The site on this pentapeptide repeat protein from Oscillospiraceae posed a problem of mixed chemistry. Its strands exposed the aromatic rings of Tyr62 and Tyr80 among basic residues (Arg42, Lys82, Arg100, Lys102), while acids such as Asp19 and Glu38 sat in neighbouring loops. A binder had to cover the rings while accommodating both kinds of charge.

Target sequence: MSALESLEQALEEAREGGDLMEALTFDRITAEALDLSELTCRRLSFRTCRFTGCDFSGAAFYDCDFTGCQFAECRFPVSYWKTCRLTGCKGDGGDFRRGRFKDCALRECVFRYANFTGTVWERCALAECNLTESALAECKISKTTFQTVDLTGAELFRTPLKGTDLSSCTLDRVSLSETCAELKGAKLHAGQAAVVARILGIEIVP

Starting binder, a nanobody: QVQLQESGGGLVQPGGSLRLSCAASGTIDKDNRLGWYRQAPGKERELVASINFADDTRYAESVEGRFTISRDNVKNTLYLQMNSLKPEDTAMYYCRDVAENSWGQGTQVTVSS

Modelled complex:
Amino acid sequence: MSALESLEQALEEAREGGDLMEALTFDRITAEALDLSELTCRRLSFRTCRFTGCDFSGAAFYDCDFTGCQFAECRFPVSYWKTCRLTGCKGDGGDFRRGRFKDCALRECVFRYANFTGTVWERCALAECNLTESALAECKISKTTFQTVDLTGAELFRTPLKGTDLSSCTLDRVSLSETCAELKGAKLHAGQAAVVARILGIEIVP
Amino acid sequence: QVQLQESGGGLVQPGGSLRLSCAASGTIDKDNRLGWYRQAPGKERELVASINFADDTRYAESVEGRFTISRDNVKNTLYLQMNSLKPEDTAMYYCRDVAENSWGQGTQVTVSS
Repeated sequence: MSALESLEQALEEAREGGDLMEALTFDRITAEALDLSELTCRRLSFRTCRFTGCDFSGAAFYDCDFTGCQFAECRFPVSYWKTCRLTGCKGDGGDFRRGRFKDCALRECVFRYANFTGTVWERCALAECNLTESALAECKISKTTFQTVDLTGAELFRTPLKGTDLSSCTLDRVSLSETCAELKGAKLHAGQAAVVARILGIEIVP
Repeated sequence: QVQLQESGGGLVQPGGSLRLSCAASGTIDKDNRLGWYRQAPGKERELVASINFADDTRYAESVEGRFTISRDNVKNTLYLQMNSLKPEDTAMYYCRDVAENSWGQGTQVTVSS
């Protein structure tokens, strides 16, 4: 049975048995246009998989690991993630709107242009991730760490960052409210102050 | 592990209404997908309705417009309001915490004249 056939069979069984898939490992799957919406996934491992045009709308992931995976043209609106780890994953342009992430770790992931609008992040850790040009507007972020995260050009409008240490992150050209209220109570490195000043309309002279 | 217990089933005439309740012995994770399932004699268990963390609901086609799933996170209780009941709705009804794959014991609903 091919790796793709095993995923498709597991999906078929899950659909017949109440939309639950658990305790499986998928290695080097290439999947196109699969409907994985509303699926509950527990203790799944995806290793070096590629998903193209797959729909994960409303899917829930508990204790799942994704290593070296790619998500091209995939949708995850209103998805739920608890105690998940994503390492070395790529999901440029992914749709994660209104999703919720709890106790998750993302390391060395690339989600350029991804849409995280309206997401909730609680007790998560992001390290060495590329979130350039992403939409992170109207998010709720609590007890979540950002270590060496590239937020260049990201939209942060109406996302409060109180208590968040962004001192290791790249914040060039981020979008905020004109008052920069989102950054009240956040920590920045001194070298990042010019970014804030520019948003406030202050000209920085070299 | 949370224990689930259904109540509110019974005998009802066609066109009648029932409200099923599912009580939990402890705190249900409010972010878990919860659902009602049913099993008629000689048939497989099927999804009736589910509700996710965002209160988005999903219904089987056969019950849409007649049944309403809801929950009270303070009371740790899941509900199924069943209106306009038909003989085809006769089944054992089960509540489920999908994320934990936890099932209740079931409550019988019988719709007959």

All structures and binding effects described here were computed, and none should be taken as an experimental finding. Residues are numbered sequentially along each chain, without an antibody numbering scheme. Each variant was built on the incumbent, the best design up to that point, and compared with it.

D31W+R33Y changed two charged CDR1 residues. Asp31 had hydrogen-bonded to the target's Tyr80 and formed salt bridges with its Arg100 and Lys102, while Arg33 had paired with target Glu38 and bonded to the Gly58 backbone. Adding these mutations was predicted to make binding far weaker. The variant could not be placed reliably, perhaps because neither aromatic ring could replace the lost charge pairing.

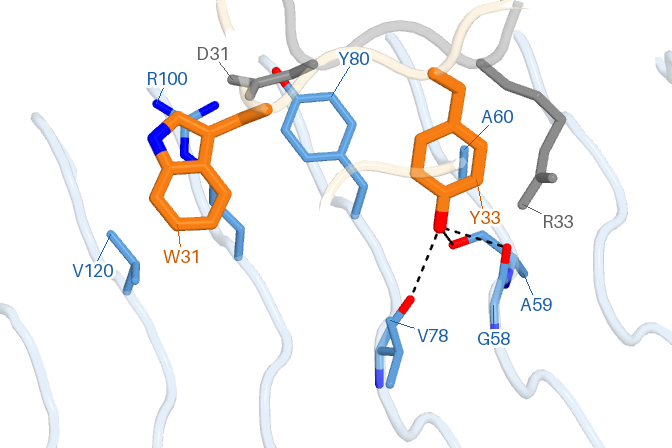
D31W+R33Y near target Gly58, Tyr80 and Arg100, with old side chains in gray, new ones in orange and target residues in blue. Each close-up shows one of several predicted models, with close polar atoms joined by dashes; a bond that most other predictions lack is treated as absent in the text.

D31R+N52S reversed the charge on that same aspartate and shortened CDR2's Asn52, which had only grazed target Val78. In this case, expected affinity decreased sharply, and no credible binding mode emerged. An arginine facing the target's Arg100 and Lys102 was a plausible source of repulsion, although the mutations were not separated.

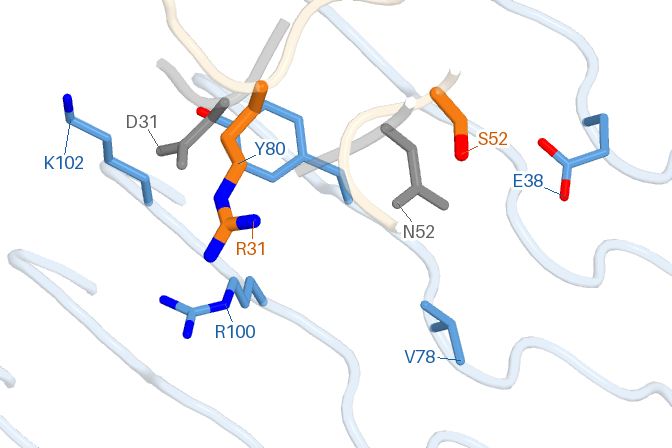
D31R+N52S beside target Val78, Tyr80, Arg100 and Lys102.

F53L replaced a CDR2 ring that had rested against the target's Val78, Ser79, Tyr80 and Arg100. The variant lost much of its predicted affinity, and its placement became uncertain. Leucine is also hydrophobic, so the broad, flat face of phenylalanine probably mattered here.

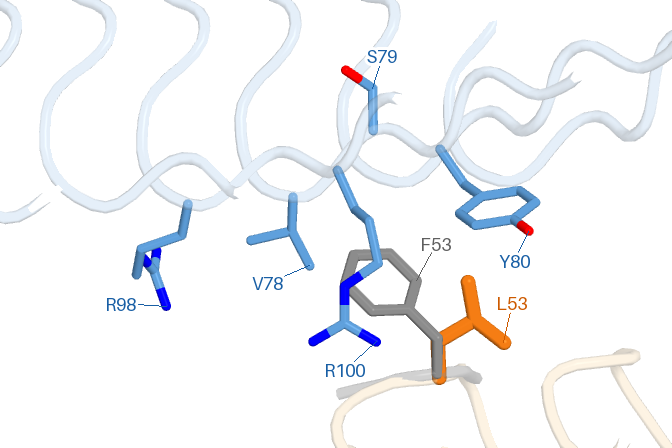
F53L laid onto the earlier pose, near target Val78, Tyr80 and Arg100.

A99F+E100D altered CDR3, where both old residues had made backbone hydrogen bonds to target Arg42 and Ala99 had also touched Tyr62. Relative to the incumbent, computed affinity fell steeply. With no dependable complex to inspect, neither the added ring nor the shortened acid could be singled out.

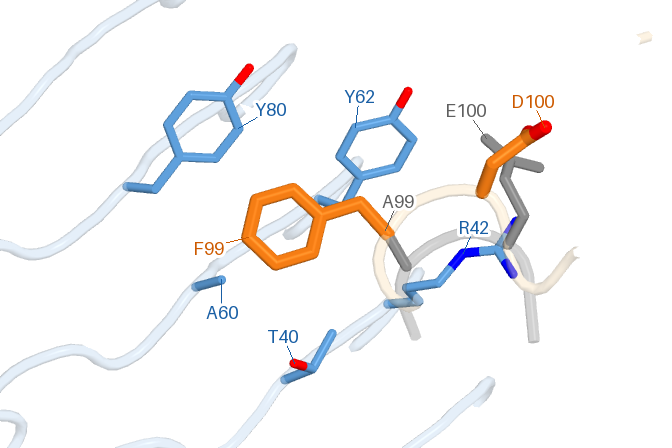
A99F+E100D near target Arg42, Tyr62 and Tyr80.

D55G+A99P paired a different replacement for Ala99 with removal of a CDR2 aspartate that had made no lasting target contact. These mutations were expected to weaken binding. Pro99 retained the Arg42 bond and the Tyr62 contact, and Gly55 stayed clear of the target, so the contacts did not explain the loss.

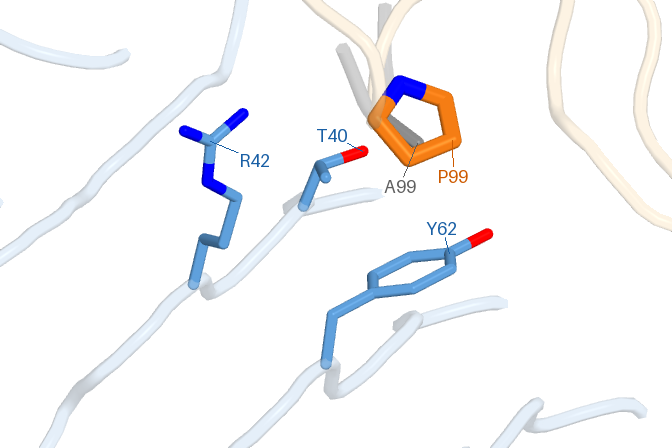
A99P near target Thr40, Arg42 and Tyr62.

R58V put a short, branched side chain in place of a binder arginine that had lain against target Glu38. Predicted affinity decreased greatly, and the model found no convincing arrangement. Valine probably lacked both the reach and the charge to suit this acidic loop.

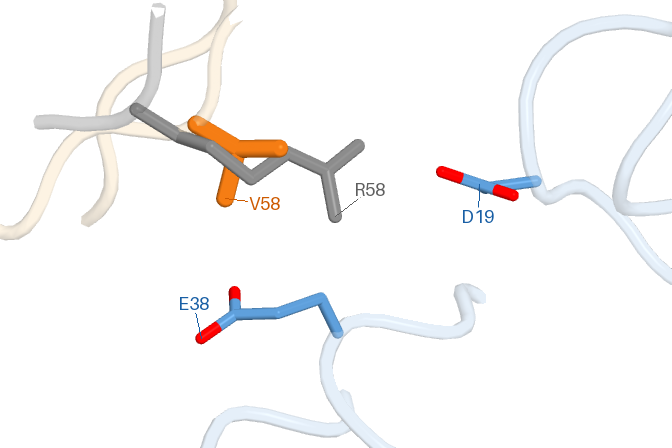
R58V beside target Asp19 and Glu38.

R96P removed a CDR3 arginine that had hydrogen-bonded to the backbone of target Gly18. The variant gained affinity in the prediction and became the incumbent. Pro96 made no persistent contact itself, but CDR1 adjusted: Asp29 took over the Tyr80 hydrogen bond from Asp31 and paired with target Lys102, while the binder's Lys30 no longer sat near Arg100 and Lys102. The benefit was probably indirect, perhaps through a stiffer CDR3 base or relief of that repulsion.

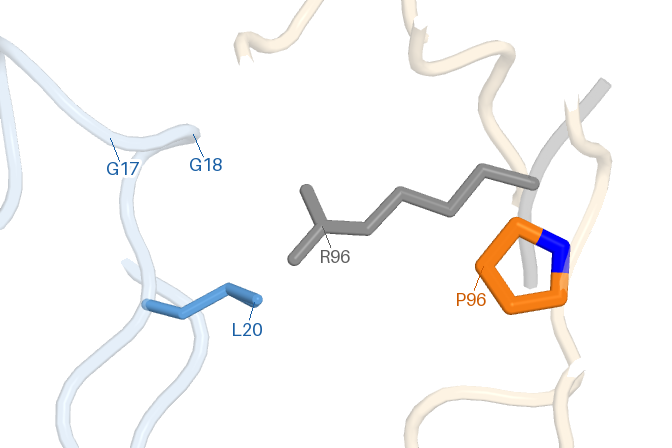
R96P near target Gly17, Gly18 and Leu20.

D31F+R58N removed a charge at each end of the interface. Asp31 had been nestled against target Tyr80, Arg100 and Lys102, and Arg58 had by then formed salt bridges with Asp19 and Glu38, despite nearby Arg15. Modelled affinity fell far below the incumbent's. The binder shifted, Phe31 lost touch with the target, and Asp29 gave up its bonds, although Asn58 hydrogen-bonded to Glu38. Losing the salt bridges probably loosened the original placement.

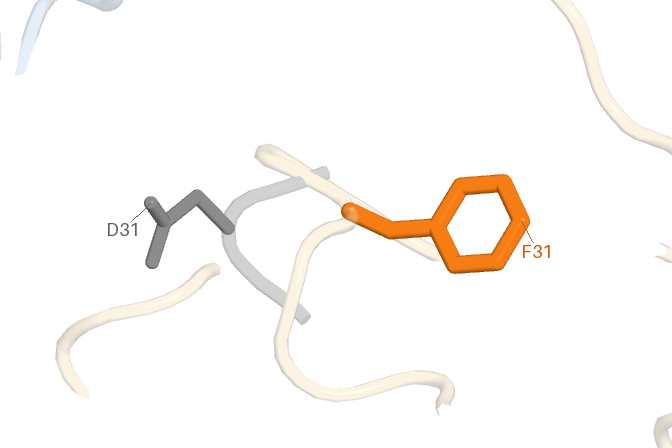
D31F, with the old binder laid onto the new pose and no target residue close enough to draw.

A99F+N101D returned to CDR3, where Ala99 now touched only target Tyr62 and Asn101 leaned on Arg42. Adding the pair was predicted to tighten binding, and both were carried forward. Phe99 spread over Tyr62, Lys82 and Thr83 and made a backbone bond to Arg42, while Asp101 stayed against Arg42 but near the like charge of Glu22. The extra buried surface was a likely contributor. The earlier failure of A99F+E100D may therefore have reflected Asp100 or the presence of Arg96.

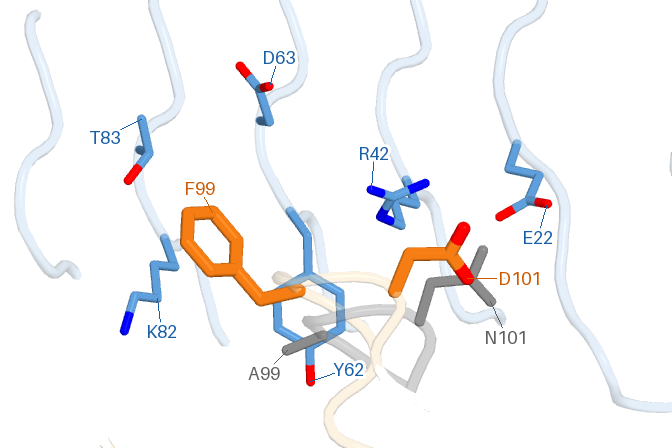
A99F+N101D among target Glu22, Arg42, Tyr62, Lys82 and Thr83.

P96R restored the original arginine in place of a proline that had no stable target contact. Expected affinity decreased steeply, and the complex could no longer be modelled with confidence. The starting design had accommodated Arg96, so the revised CDR3 may have depended on the backbone shape that proline imposed.

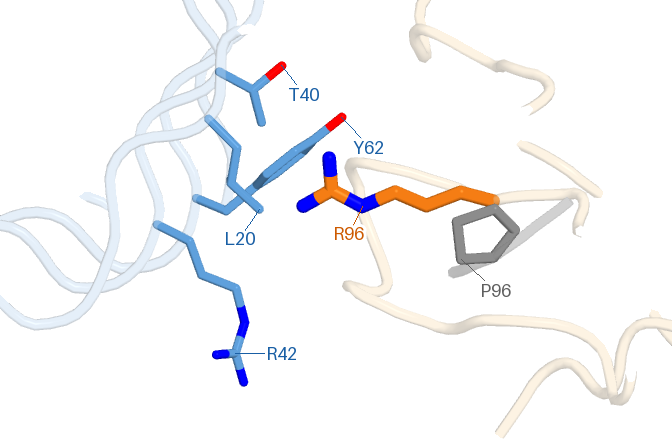
P96R laid onto the earlier pose, near target Leu20, Thr40, Arg42 and Tyr62.

V98A+F99A trimmed adjacent CDR3 residues. Both had touched target Tyr62 and bonded to Arg42 through their backbones, with Phe99 also reaching Lys82 and Thr83. The variant lost predicted affinity. Ala98 kept valine's contacts, but Ala99 retained only Tyr62, suggesting that the smaller side chains covered too little surface.

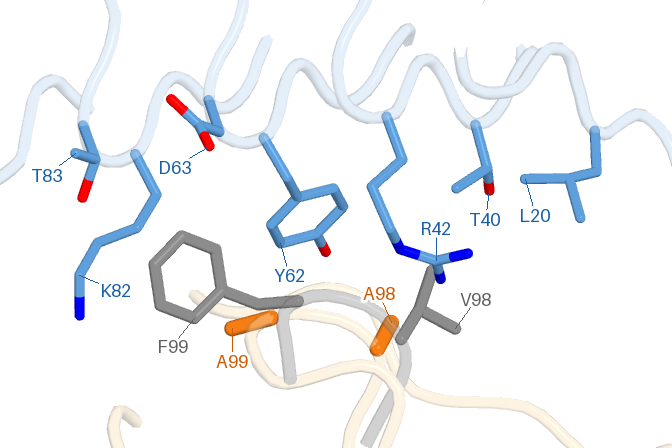
V98A+F99A near target Arg42, Tyr62, Lys82 and Thr83.

D56E+F99A combined removal of the same ring with a longer acid at CDR2's Asp56, which had just brushed target Val78. Computed affinity fell by a wide margin. Ala99 again met only Tyr62, and Glu56 came near the target's Glu38, so repulsion may have compounded the lost packing.

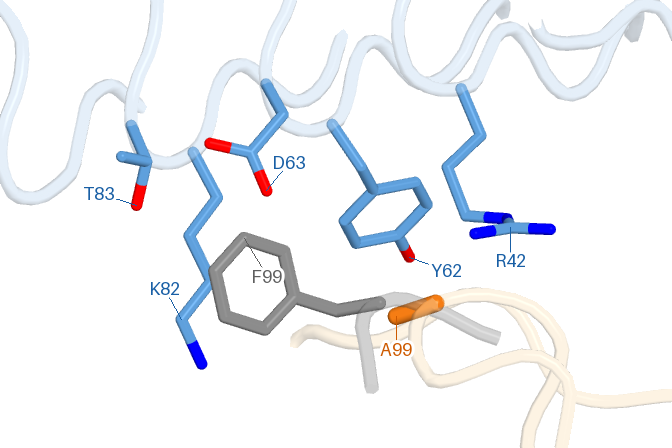
The F99A mutation of this pair, near target Arg42, Tyr62, Lys82 and Thr83.

F99A alone isolated the ring that had spanned target Tyr62, Lys82 and Thr83. This mutation was predicted to make binding much weaker. Only the Tyr62 contact survived at that position, and the binder's Val98 lost its own contact with that tyrosine. Phe99 thus appeared to support its neighbours as well as bury surface. The contacts did not explain why V98A+F99A had suffered less.

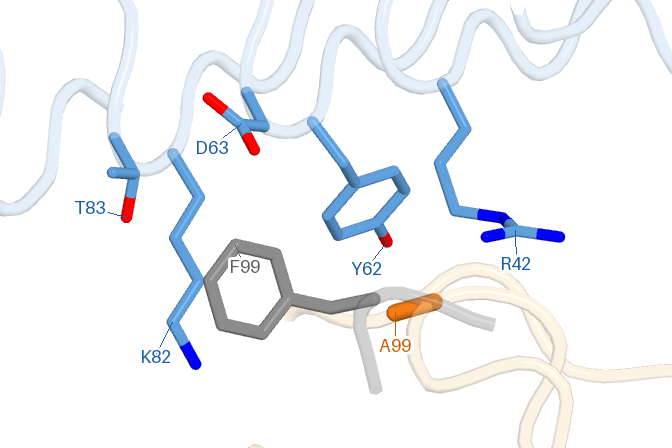
F99A near target Arg42, Tyr62, Asp63, Lys82 and Thr83.

V98A alone shortened the valine that had touched target Tyr62 and made a backbone bond to Arg42. Affinity was expected to decrease. Ala98 preserved both interactions, but neighbouring Phe99 lost its bond to Arg42, so the branched side chain probably helped hold CDR3 in register.

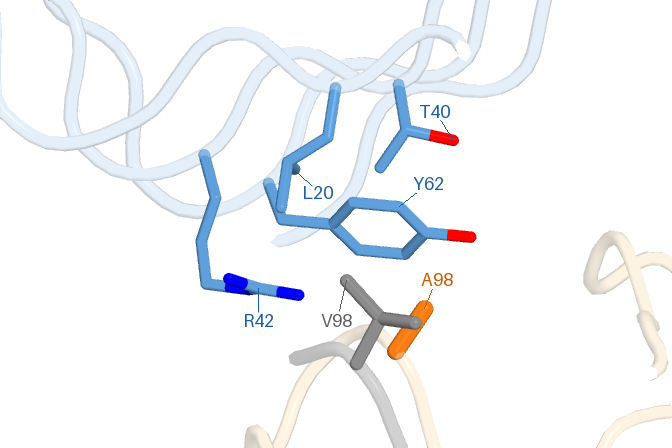
V98A near target Leu20, Thr40, Arg42 and Tyr62.

K30D reversed the charge of a CDR1 lysine that had no regular partner on the target in the incumbent. The variant lost a great deal of modelled affinity. Asp30 paired with target Lys102 and made a backbone bond to Tyr80, but the binder shifted and Asp29 lost its Tyr80 contacts and Lys102 salt bridge. An extra acid between Asp29 and Asp31 may have disturbed a loop already matched to this basic patch.

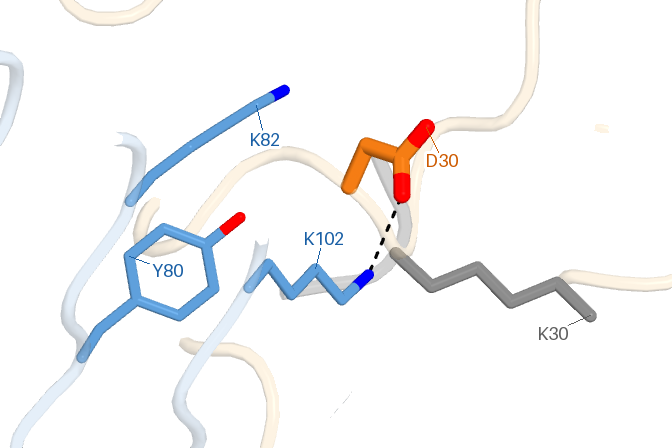
K30D near target Tyr80, Lys82 and Lys102, with the old binder laid onto the new pose.

N32H enlarged a CDR1 asparagine that had touched both target Tyr62 and Tyr80 and hydrogen-bonded to Tyr62. Predicted affinity fell well below the incumbent's. His32 still met both rings, but its hydrogen bond went to Tyr80, and the binder's Asp29 and Val98 lost packing against Tyr80 and Tyr62, respectively. The compact amide probably fitted this space better.

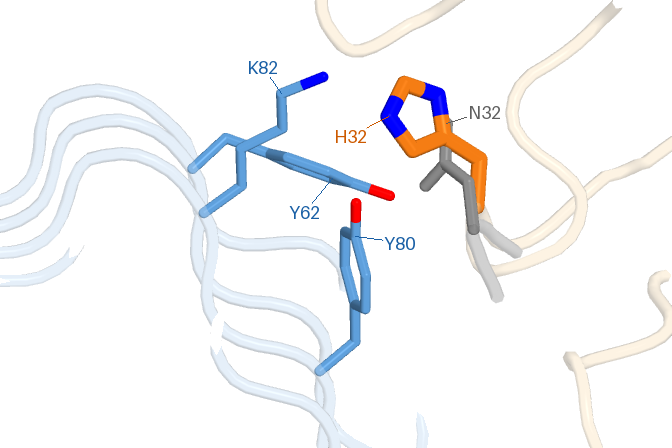
N32H beside target Tyr62, Tyr80 and Lys82.

K30D+F99A changed the unengaged Lys30 together with the ring covering target Tyr62, Lys82 and Thr83. Together they were expected to make binding far weaker. Asp30 found no partner this time, Ala99 kept only Tyr62, and the binder's Asp29 and Asn32 lost tyrosine packing. The result was consistent with each mutation's cost on its own.

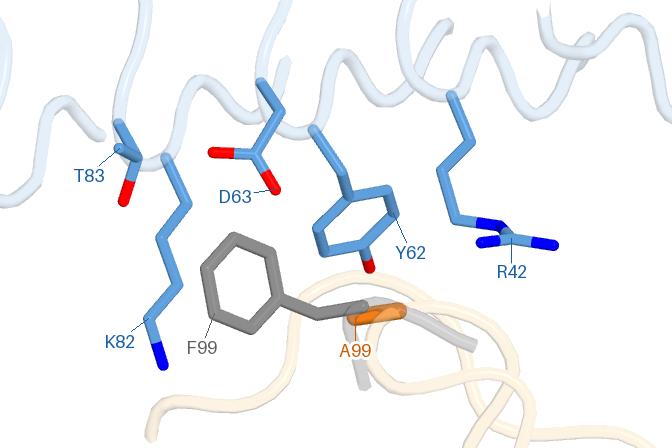
The F99A mutation of this pair, with target Arg42, Tyr62, Lys82 and Thr83.

A54L lengthened a CDR2 alanine that had made only glancing contact with target Val78 and Arg98. Predicted affinity stayed about level, and the incumbent was retained. Leu54 settled against both residues, but this seemingly peripheral packing brought no clear benefit.

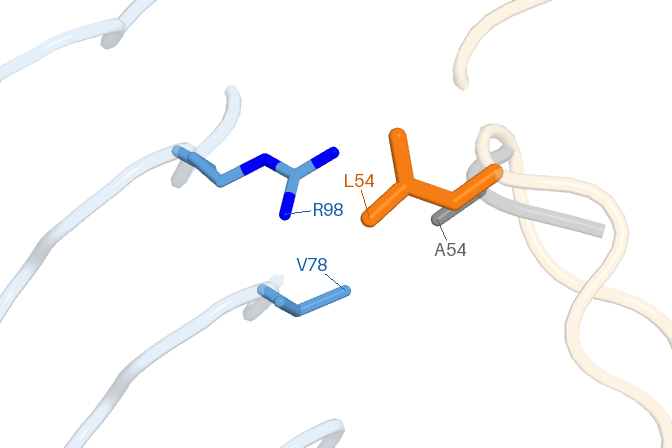
A54L beside target Val78 and Arg98.

The best design overall carried R96P+A99F+N101D. It was predicted to bind far better than the starting nanobody, although its modelled interface was only moderately confident.

Final sequence: QVQLQESGGGLVQPGGSLRLSCAASGTIDKDNRLGWYRQAPGKERELVASINFADDTRYAESVEGRFTISRDNVKNTLYLQMNSLKPEDTAMYYCPDVFEDSWGQGTQVTVSS

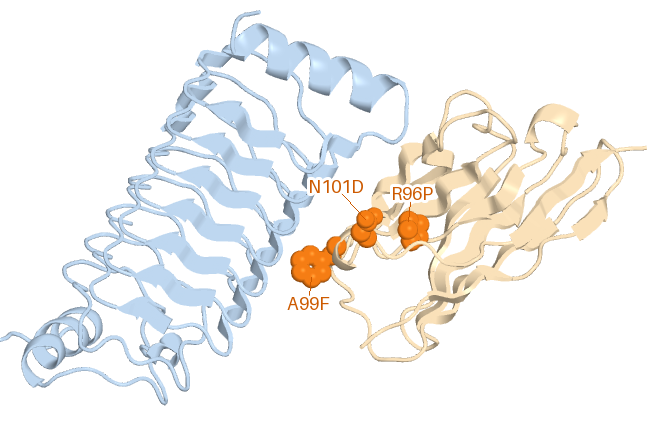
The whole final complex, with the target in pale blue, the binder in pale orange and side chains that differ from the start as orange spheres.

For this target, the predictions favored aromatic rings at binder positions 53 and 99, the first against target Val78 and Arg100 and the second across Tyr62, Lys82 and Thr83. They favored a compact amide at 32 between the target's tyrosines, valine at 98 to support the backbone bonds to Arg42, and proline at 96 despite its lack of contact. Asp29 and Asp31 suited the basic patch around Arg100 and Lys102, while Arg33 and Arg58 suited the Glu38 region. Asp31 and Arg33 were only ever changed in combinations, however, and the separate value of Asp101 remained unknown. The predictions argued against shrinking the side chains at 53, 58, 98 or 99, putting histidine at 32, restoring arginine at 96, or adding another acid at 30, even where it could form a salt bridge.